# Mutating a minibinder against arsenate reductase

The target is arsenate reductase from Pseudomonadota.

Target sequence: MELFGIKNCNTVKKAQDWLKLNKIDFNFIDVKKDLTSEHLNQWFQNLPSDLNPLMFVNQRGITWRNLADSDKQLINSNKGIIELILQKPSLMKRPVLVGNKNVVLLGYDEEKYQKEFT

Starting binder: QSIRERAEDILLAELIEQVRREAISEGMTQEDIDDKVDGLAEDLLKTEAGRRLIRRLEREVRAQ

Computed backbone of the complex, before any changes:
Amino acid sequence: MELFGIKNCNTVKKAQDWLKLNKIDFNFIDVKKDLTSEHLNQWFQNLPSDLNPLMFVNQRGITWRNLADSDKQLINSNKGIIELILQKPSLMKRPVLVGNKNVVLLGYDEEKYQKEFT
Amino acid sequence: QSIRERAEDILLAELIEQVRREAISEGMTQEDIDDKVDGLAEDLLKTEAGRRLIRRLEREVRAQ
């Protein structure tokens, strides 16, 4: 299991603590340093049926609010979403729980984590 | 800018102030503060209390 996220984020910390408490081995991957286009392409080609690429962009936060309008237009295509996230990793919803190179869960929800591992 | 977006801007400004008030670290960059605030906002809006707060802020925005 790999957990993609940003260090100073409470939601990412909650997911890390839950996985540790439940004895689930994982590697933390810092999206500001180690996220690649290959990761995002692989995820977006094989998403669970309840997820789509646009759901990975946080349009409710400060980072989105500070984007130029031209950059906001990138969300109109999957290629644009990938480019935007790689340029501004802080926009990606986090954490992303990954198993076998594919997204298992987007964001942290204790009930969803519990259901996934029981 | 929509009513909801203006209400969310107010919430984010309040969360920035909360992080500043609660932060002891001199090492937080503006990017670190923004990342923390984005996470706090996401968590808060998942709760009934957070949803009630944003609806109240929307009413205040409409009254302007």

All structures and outcomes here are computed predictions, unverified by experiment.

## Round 1: glutamate 5 to phenylalanine, glutamate 31 to proline

Q: Binder Glu5, in helix 1, grazes target Arg65; Glu31, in helix 2, forms a salt bridge with target Lys32. How does mutating both compare in predicted affinity with the template, the best design so far?

A: It falls short, with no reliable placement on the target. Proline removes a charge pair and may distort the helix, but neither mutation is tested alone.

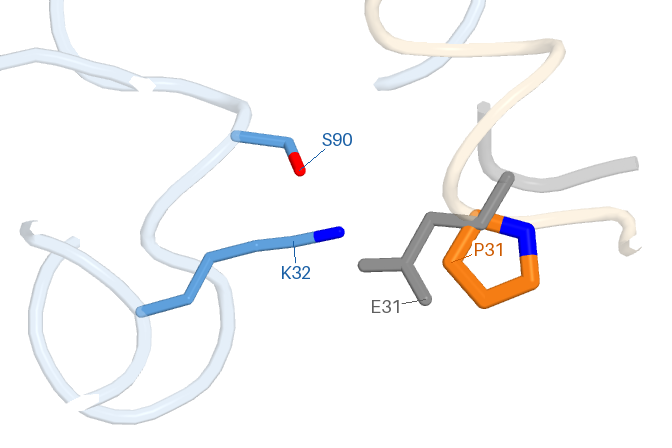
Glutamate 31 to proline near target Lys32 and Ser90, with the old side chain gray, the new orange and target residues blue. Throughout, dashed lines are the polar contacts of just the one model drawn; the text follows the consensus of the predictions, so the two can differ.

## Round 2: valine 37 to phenylalanine

Q: Binder Val37 rests against target Ile62. Is phenylalanine predicted to favour binding?

A: No, it is unfavourable, and the modelled complex becomes uncertain. The ring may be too bulky here.

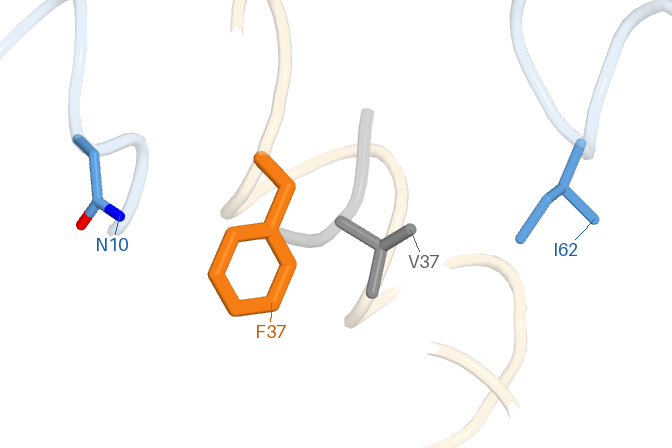
Valine 37 to phenylalanine, with target Asn10 and Ile62.

## Round 3: glutamate 5 to valine, glutamate 8 to aspartate

Q: Binder Glu5 brushes target Arg65, while Glu8 pairs with target Arg60 and Arg65. Do these mutations weaken or strengthen the predicted grip?

A: They weaken it, leaving no dependable binding arrangement. The shorter aspartate may not reach the arginines, though valine could also contribute.

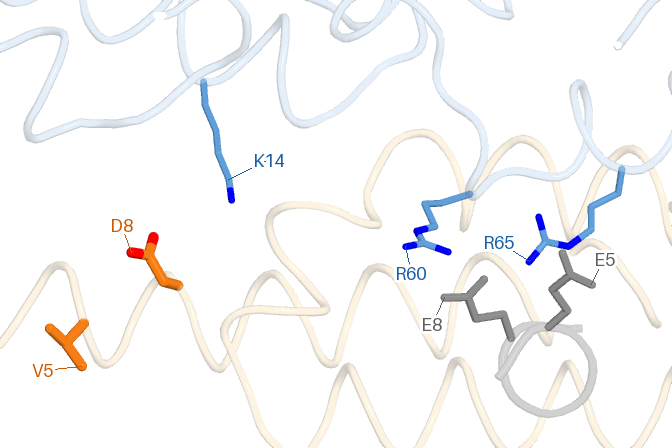
Glutamate 8 to aspartate and glutamate 5 to valine, laid onto the template's pose, with target Lys14, Arg60 and Arg65.

## Round 4: aspartate 32 to glutamate

Q: Binder Asp32 lightly touches target Asn8. How does glutamate compare in predicted affinity?

A: It far outperforms the template and replaces it. Glu32 still only skims Asn8, so the benefit may be indirect. Binder Lys36 gains a hydrogen bond to target Asn10 and Leu45 meets target Arg60, although Asp35 loses its salt bridge to target Arg94.

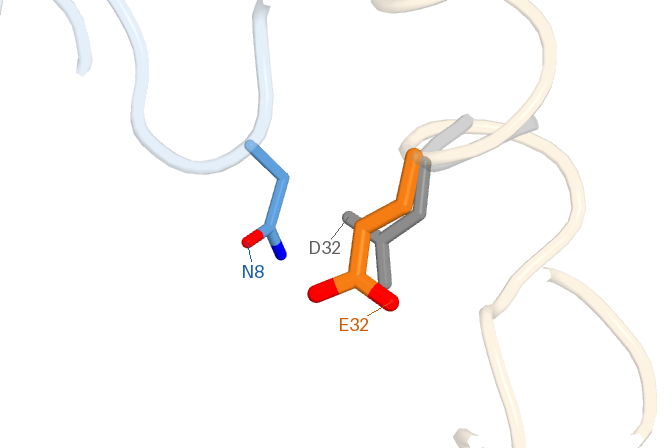
Aspartate 32 to glutamate, with target Asn8.

## Round 5: lysine 36 to isoleucine, leucine 44 to methionine

Q: Binder Lys36 hydrogen-bonds to target Asn10; Leu44 has no lasting contact. Are these mutations predicted to be favourable?

A: No, strongly unfavourable. Ile36 just grazes target Asn8, Met44 stays unengaged, and binder contacts with target Asn10 and Tyr108 disappear. Losing lysine's hydrogen-bond donor is a plausible cause.

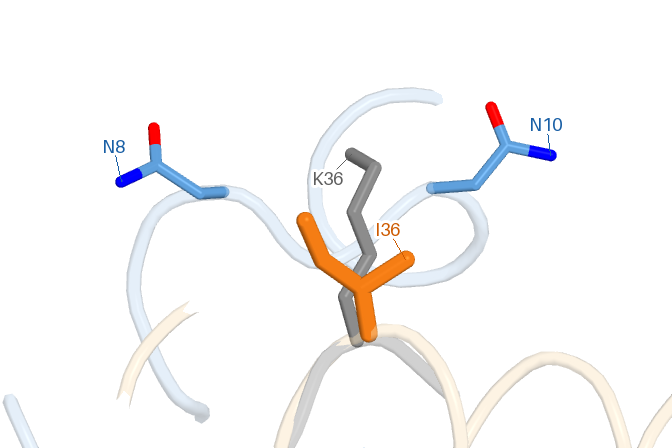
Lysine 36 to isoleucine, with target Asn8 and Asn10.

## Round 6: aspartate 38 to tyrosine, leucine 45 to glutamine

Q: Binder Asp38 nestles against target Gly61 and Ile62, hydrogen-bonding to the Ile62 and Thr63 backbone and the Thr63 side chain. Leu45 touches target Arg60. Does the predicted grip weaken or strengthen?

A: It weakens greatly. The binder shifts, Tyr38 lies among target Cys9, Thr11, Asn58, Lys93 and Arg94, and Gln45 loses contact. Tyrosine probably cannot fit where a compact carboxylate accepts backbone hydrogen bonds.

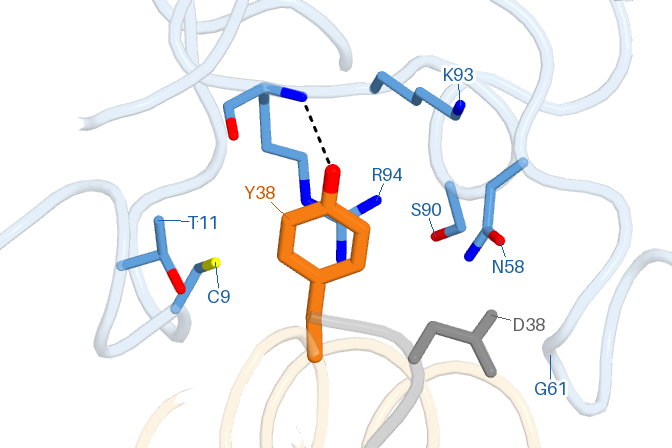
Aspartate 38 to tyrosine, with target residues including Cys9, Thr11, Asn58 and Arg94.

## Round 7: aspartate 9 to glutamate, leucine 40 to asparagine

Q: Binder Asp9 pairs with target Arg65, and Leu40 leans on target Asn10. How does the variant's predicted affinity compare?

A: It falls far short. Asn40 hydrogen-bonds to the Asn10 backbone, but Glu9 disengages, binder Glu8 loses Arg65, and Leu12 leaves target Gly61 and Ile62. A dislodged helix 1 may explain the drop.

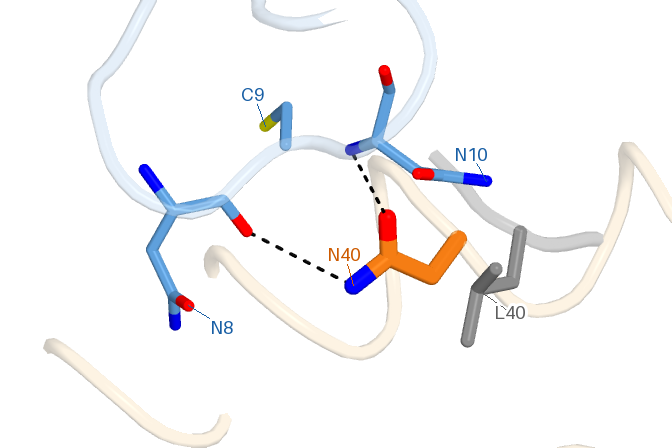
Leucine 40 to asparagine, with target Asn8, Cys9 and Asn10.

## Round 8: aspartate 34 to tyrosine

Q: Binder Asp34 lies against target Ile62. Is tyrosine predicted to be favourable?

A: No, unfavourable. The ring keeps that contact, but binder Lys36, Glu42 and Leu45 lose target Asn10, Lys93 and Arg60 respectively. The extra bulk may nudge helix 2.

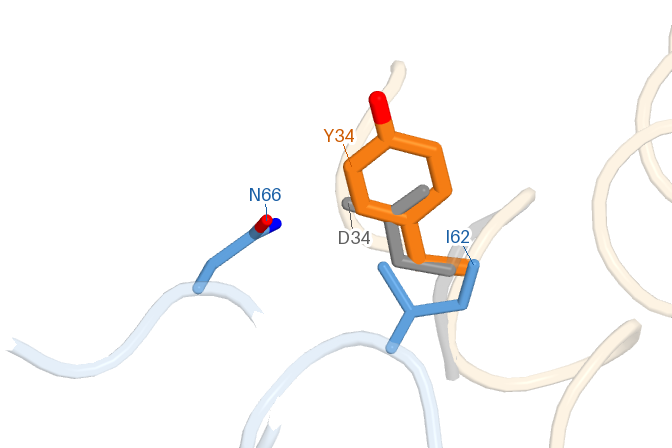
Aspartate 34 to tyrosine, with target Ile62 and Asn66.

## Round 9: aspartate 34 to tyrosine, glutamate 48 to arginine

Q: Binder Asp34 touches target Ile62, while Glu48, in helix 3, has no regular partner. Does the predicted grip weaken or strengthen?

A: It weakens, with the same losses as in round 8. Arg48 stays clear of the target and apparently offers no compensation.

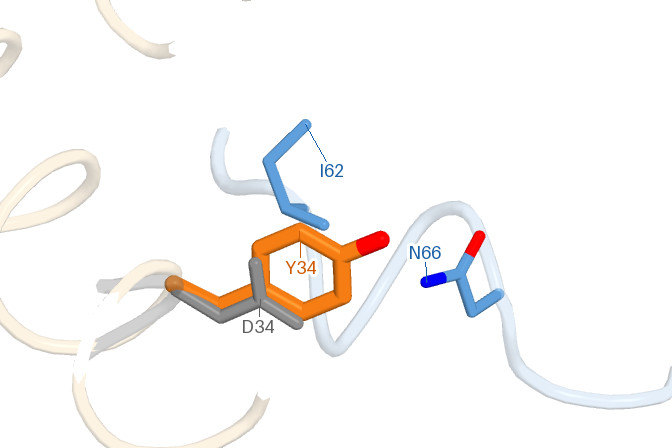
Aspartate 34 to tyrosine, with target Ile62 and Asn66.

## Round 10: lysine 36 to isoleucine

Q: Binder Lys36 donates a hydrogen bond to target Asn10. How does isoleucine alone compare in predicted affinity?

A: It falls far short. Ile36 settles against target Asn8, but a hydrocarbon side chain seems poorly suited to this polar loop. This mutation could account for round 5.

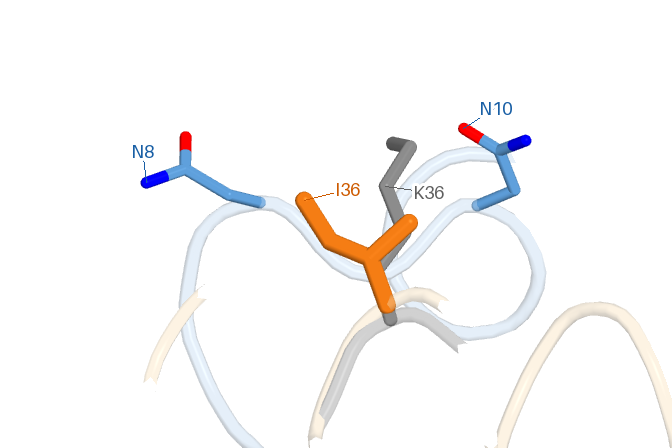
Lysine 36 to isoleucine, with target Asn8 and Asn10.

## Round 11: glutamate 5 to aspartate, aspartate 38 to histidine

Q: Binder Glu5 skims target Arg65; Asp38 hydrogen-bonds to target Ile62 and Thr63. Are the mutations predicted to be favourable?

A: No, strongly unfavourable, and no trustworthy complex emerges. As in round 6, a ring probably disrupts Asp38's network, although the accompanying mutation clouds the attribution.

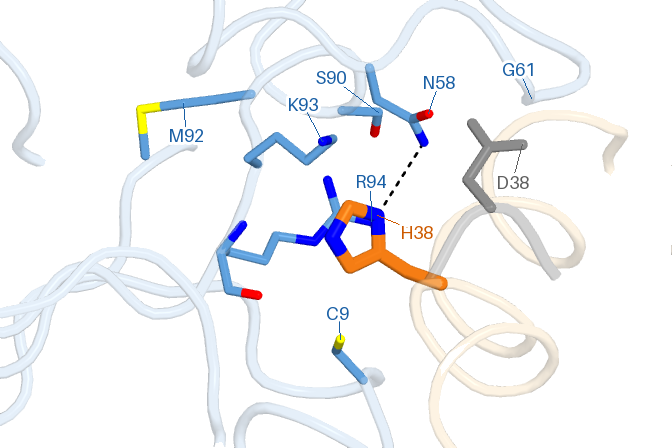
Aspartate 38 to histidine, with target residues including Asn58, Gly61, Ser90 and Arg94.

## Round 12: aspartate 43 to glutamate, leucine 45 to tyrosine

Q: Binder Asp43 pairs with target Lys14, and Leu45 rests on target Arg60. Does the predicted grip weaken or strengthen?

A: Neither: it is essentially unchanged, and the template stays. Glu43 trades the salt bridge for contact with target Thr11, while Tyr45 keeps Arg60, now joined by binder Ala41. These gains may offset lost packing at target Ile62 and Asn10.

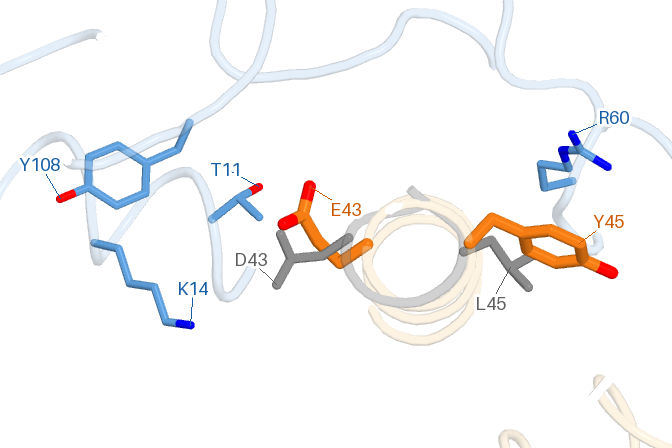
Aspartate 43 to glutamate and leucine 45 to tyrosine, with target Thr11, Lys14, Arg60 and Tyr108.

## Round 13: aspartate 34 to tyrosine, glycine 39 to aspartate

Q: Binder Asp34 touches target Ile62; Gly39 only brushes target Thr11 and Arg94. How does the variant's predicted affinity compare?

A: It outperforms the template, and both mutations carry forward. Tyr34 keeps Ile62. Asp39 fits against target Cys9, hydrogen-bonds to the Asn10 and Thr11 backbone and the Thr11 side chain, and pairs with Arg94. Since Tyr34 alone was unfavourable, Asp39 probably drives the gain, its carboxylate suiting the backbone amides.

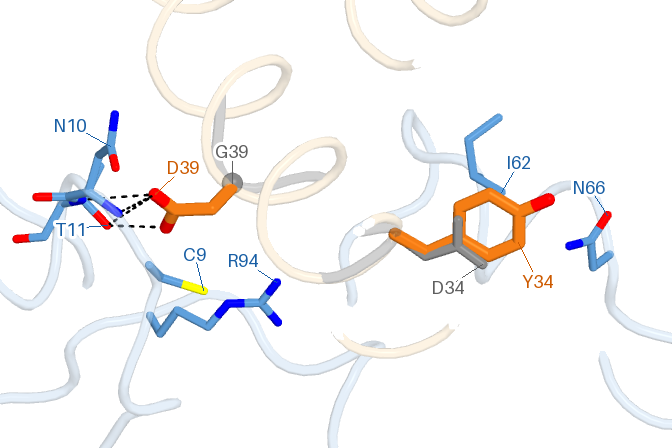
Glycine 39 to aspartate and aspartate 34 to tyrosine, with target Cys9, Asn10, Thr11, Ile62, Asn66 and Arg94.

## Round 14: isoleucine 24 to alanine, leucine 40 to glutamine

Q: Binder Ile24, in helix 1, has no persistent contact; Leu40 lies against target Asn10. Are these mutations predicted to be favourable?

A: Yes, and the variant becomes the template. Ala24 remains unengaged and Gln40 only grazes Asn10, so the contacts do not explain the gain.

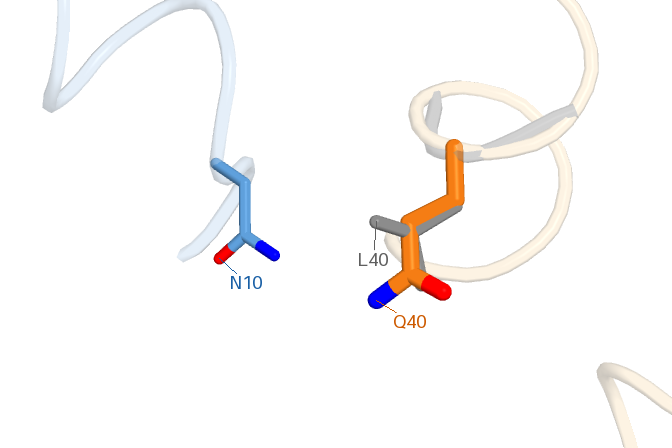
Leucine 40 to glutamine, with target Asn10.

## Round 15: aspartate 39 to leucine, lysine 46 to glutamate

Q: Binder Asp39 hydrogen-bonds to target Asn10 and Thr11, and Lys46 to the target's Tyr108 backbone. Does the predicted grip weaken or strengthen?

A: It weakens greatly. Leu39 touches target Ile6 and Cys9, and Glu46 just reaches target Thr11. Both give up their hydrogen bonds, so either could be responsible.

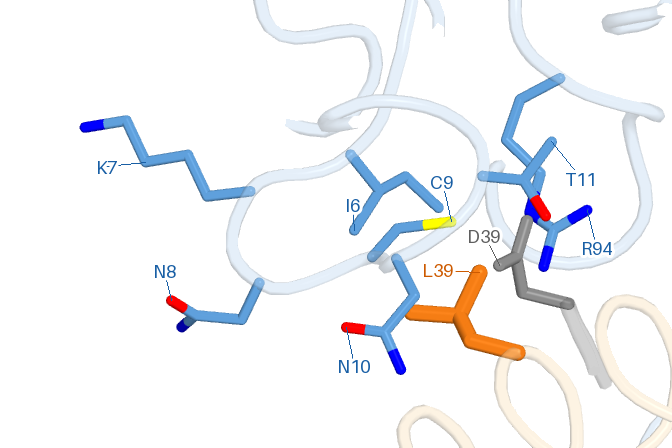
Aspartate 39 to leucine, with target residues including Ile6, Cys9, Asn10 and Thr11.

## Round 16: aspartate 35 to glutamate

Q: Binder Asp35 touches target Ile6, pairs with target Lys32, and hydrogen-bonds to target Ser90 and, through backbone, Arg94. How does glutamate compare in predicted affinity?

A: It falls short. Glu35 keeps those partners except Arg94, but binder Asp39 loses its bonds to the target's Asn10 and Thr11 backbone. The longer side chain probably displaces helix 2.

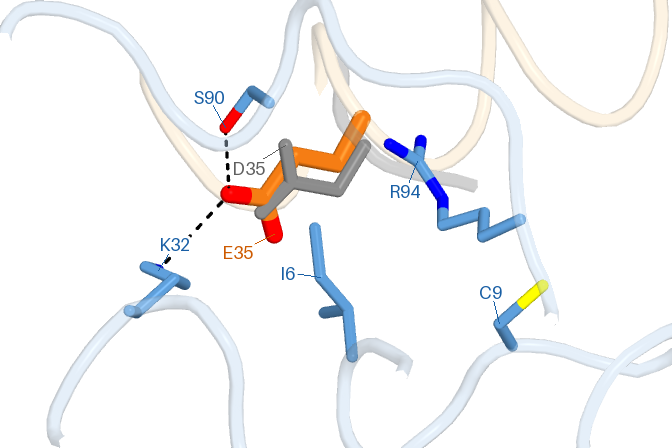
Aspartate 35 to glutamate, with target Ile6, Cys9, Lys32, Ser90 and Arg94.

## Round 17: leucine 12 to phenylalanine, aspartate 35 to asparagine

Q: Binder Leu12 covers target Gly61 and Ile62; Asp35 engages target Ile6, Lys32, Ser90 and Arg94. Are these mutations predicted to be favourable?

A: No, strongly unfavourable. Phe12 keeps its partners, but Asn35 retains only Ser90, and binder Glu31 also loses Lys32. The missing charge is the likelier cause, though phenylalanine may contribute.

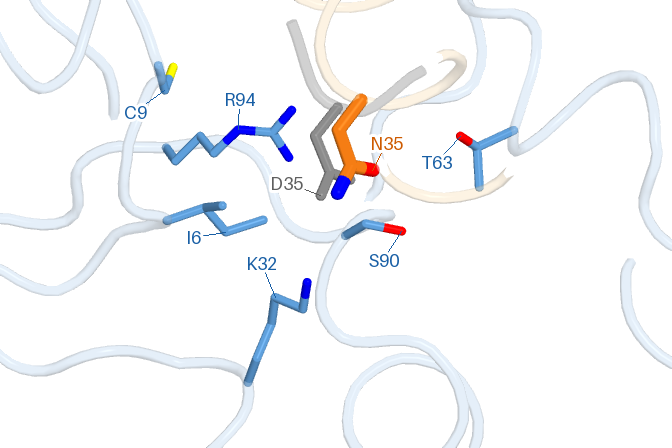
Aspartate 35 to asparagine, with target residues including Ile6, Lys32, Ser90 and Arg94.

## The final design

The round 14 template is the best overall, with a confidently modelled interface and predicted binding far better than at the start. It carries isoleucine 24 to alanine, aspartate 32 to glutamate, aspartate 34 to tyrosine, glycine 39 to aspartate and leucine 40 to glutamine.

Final binder: QSIRERAEDILLAELIEQVRREAASEGMTQEEIYDKVDDQAEDLLKTEAGRRLIRRLEREVRAQ

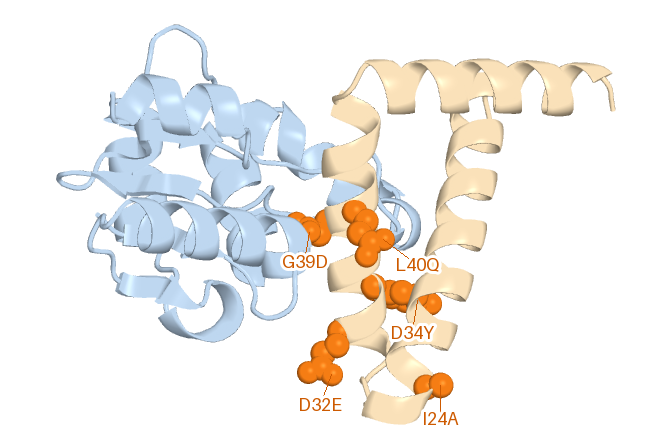
The final complex, with the target pale blue, the binder pale orange and mutated side chains as orange spheres.

## What this target wants

The predictions favour short acidic side chains along the binder's helix 2: Asp35 for target Lys32 and Ser90, Asp38 for target Ile62 and Thr63, and Asp39 for target Asn10 and Thr11. They also favour glutamate at binder position 32 and a hydrogen-bond donor, lysine, at 36.

In the modelled interface, binder Glu8, Asp9, Glu31 and Asp43 supply negative charge to the target's arginines and lysines, while binder Leu12 and Ile16 give target Ile62 hydrophobic cover. Binder positions 43 and 45 appear more tolerant.

The predictions argue against isoleucine at binder position 36, phenylalanine at 37, a longer acid at 35, and Tyr34 without Asp39. Less certainly, since the evidence comes from paired mutations, they discourage proline at 31, rings at 38, removing the charge at 35 or 39, and resizing the acids at 8 and 9.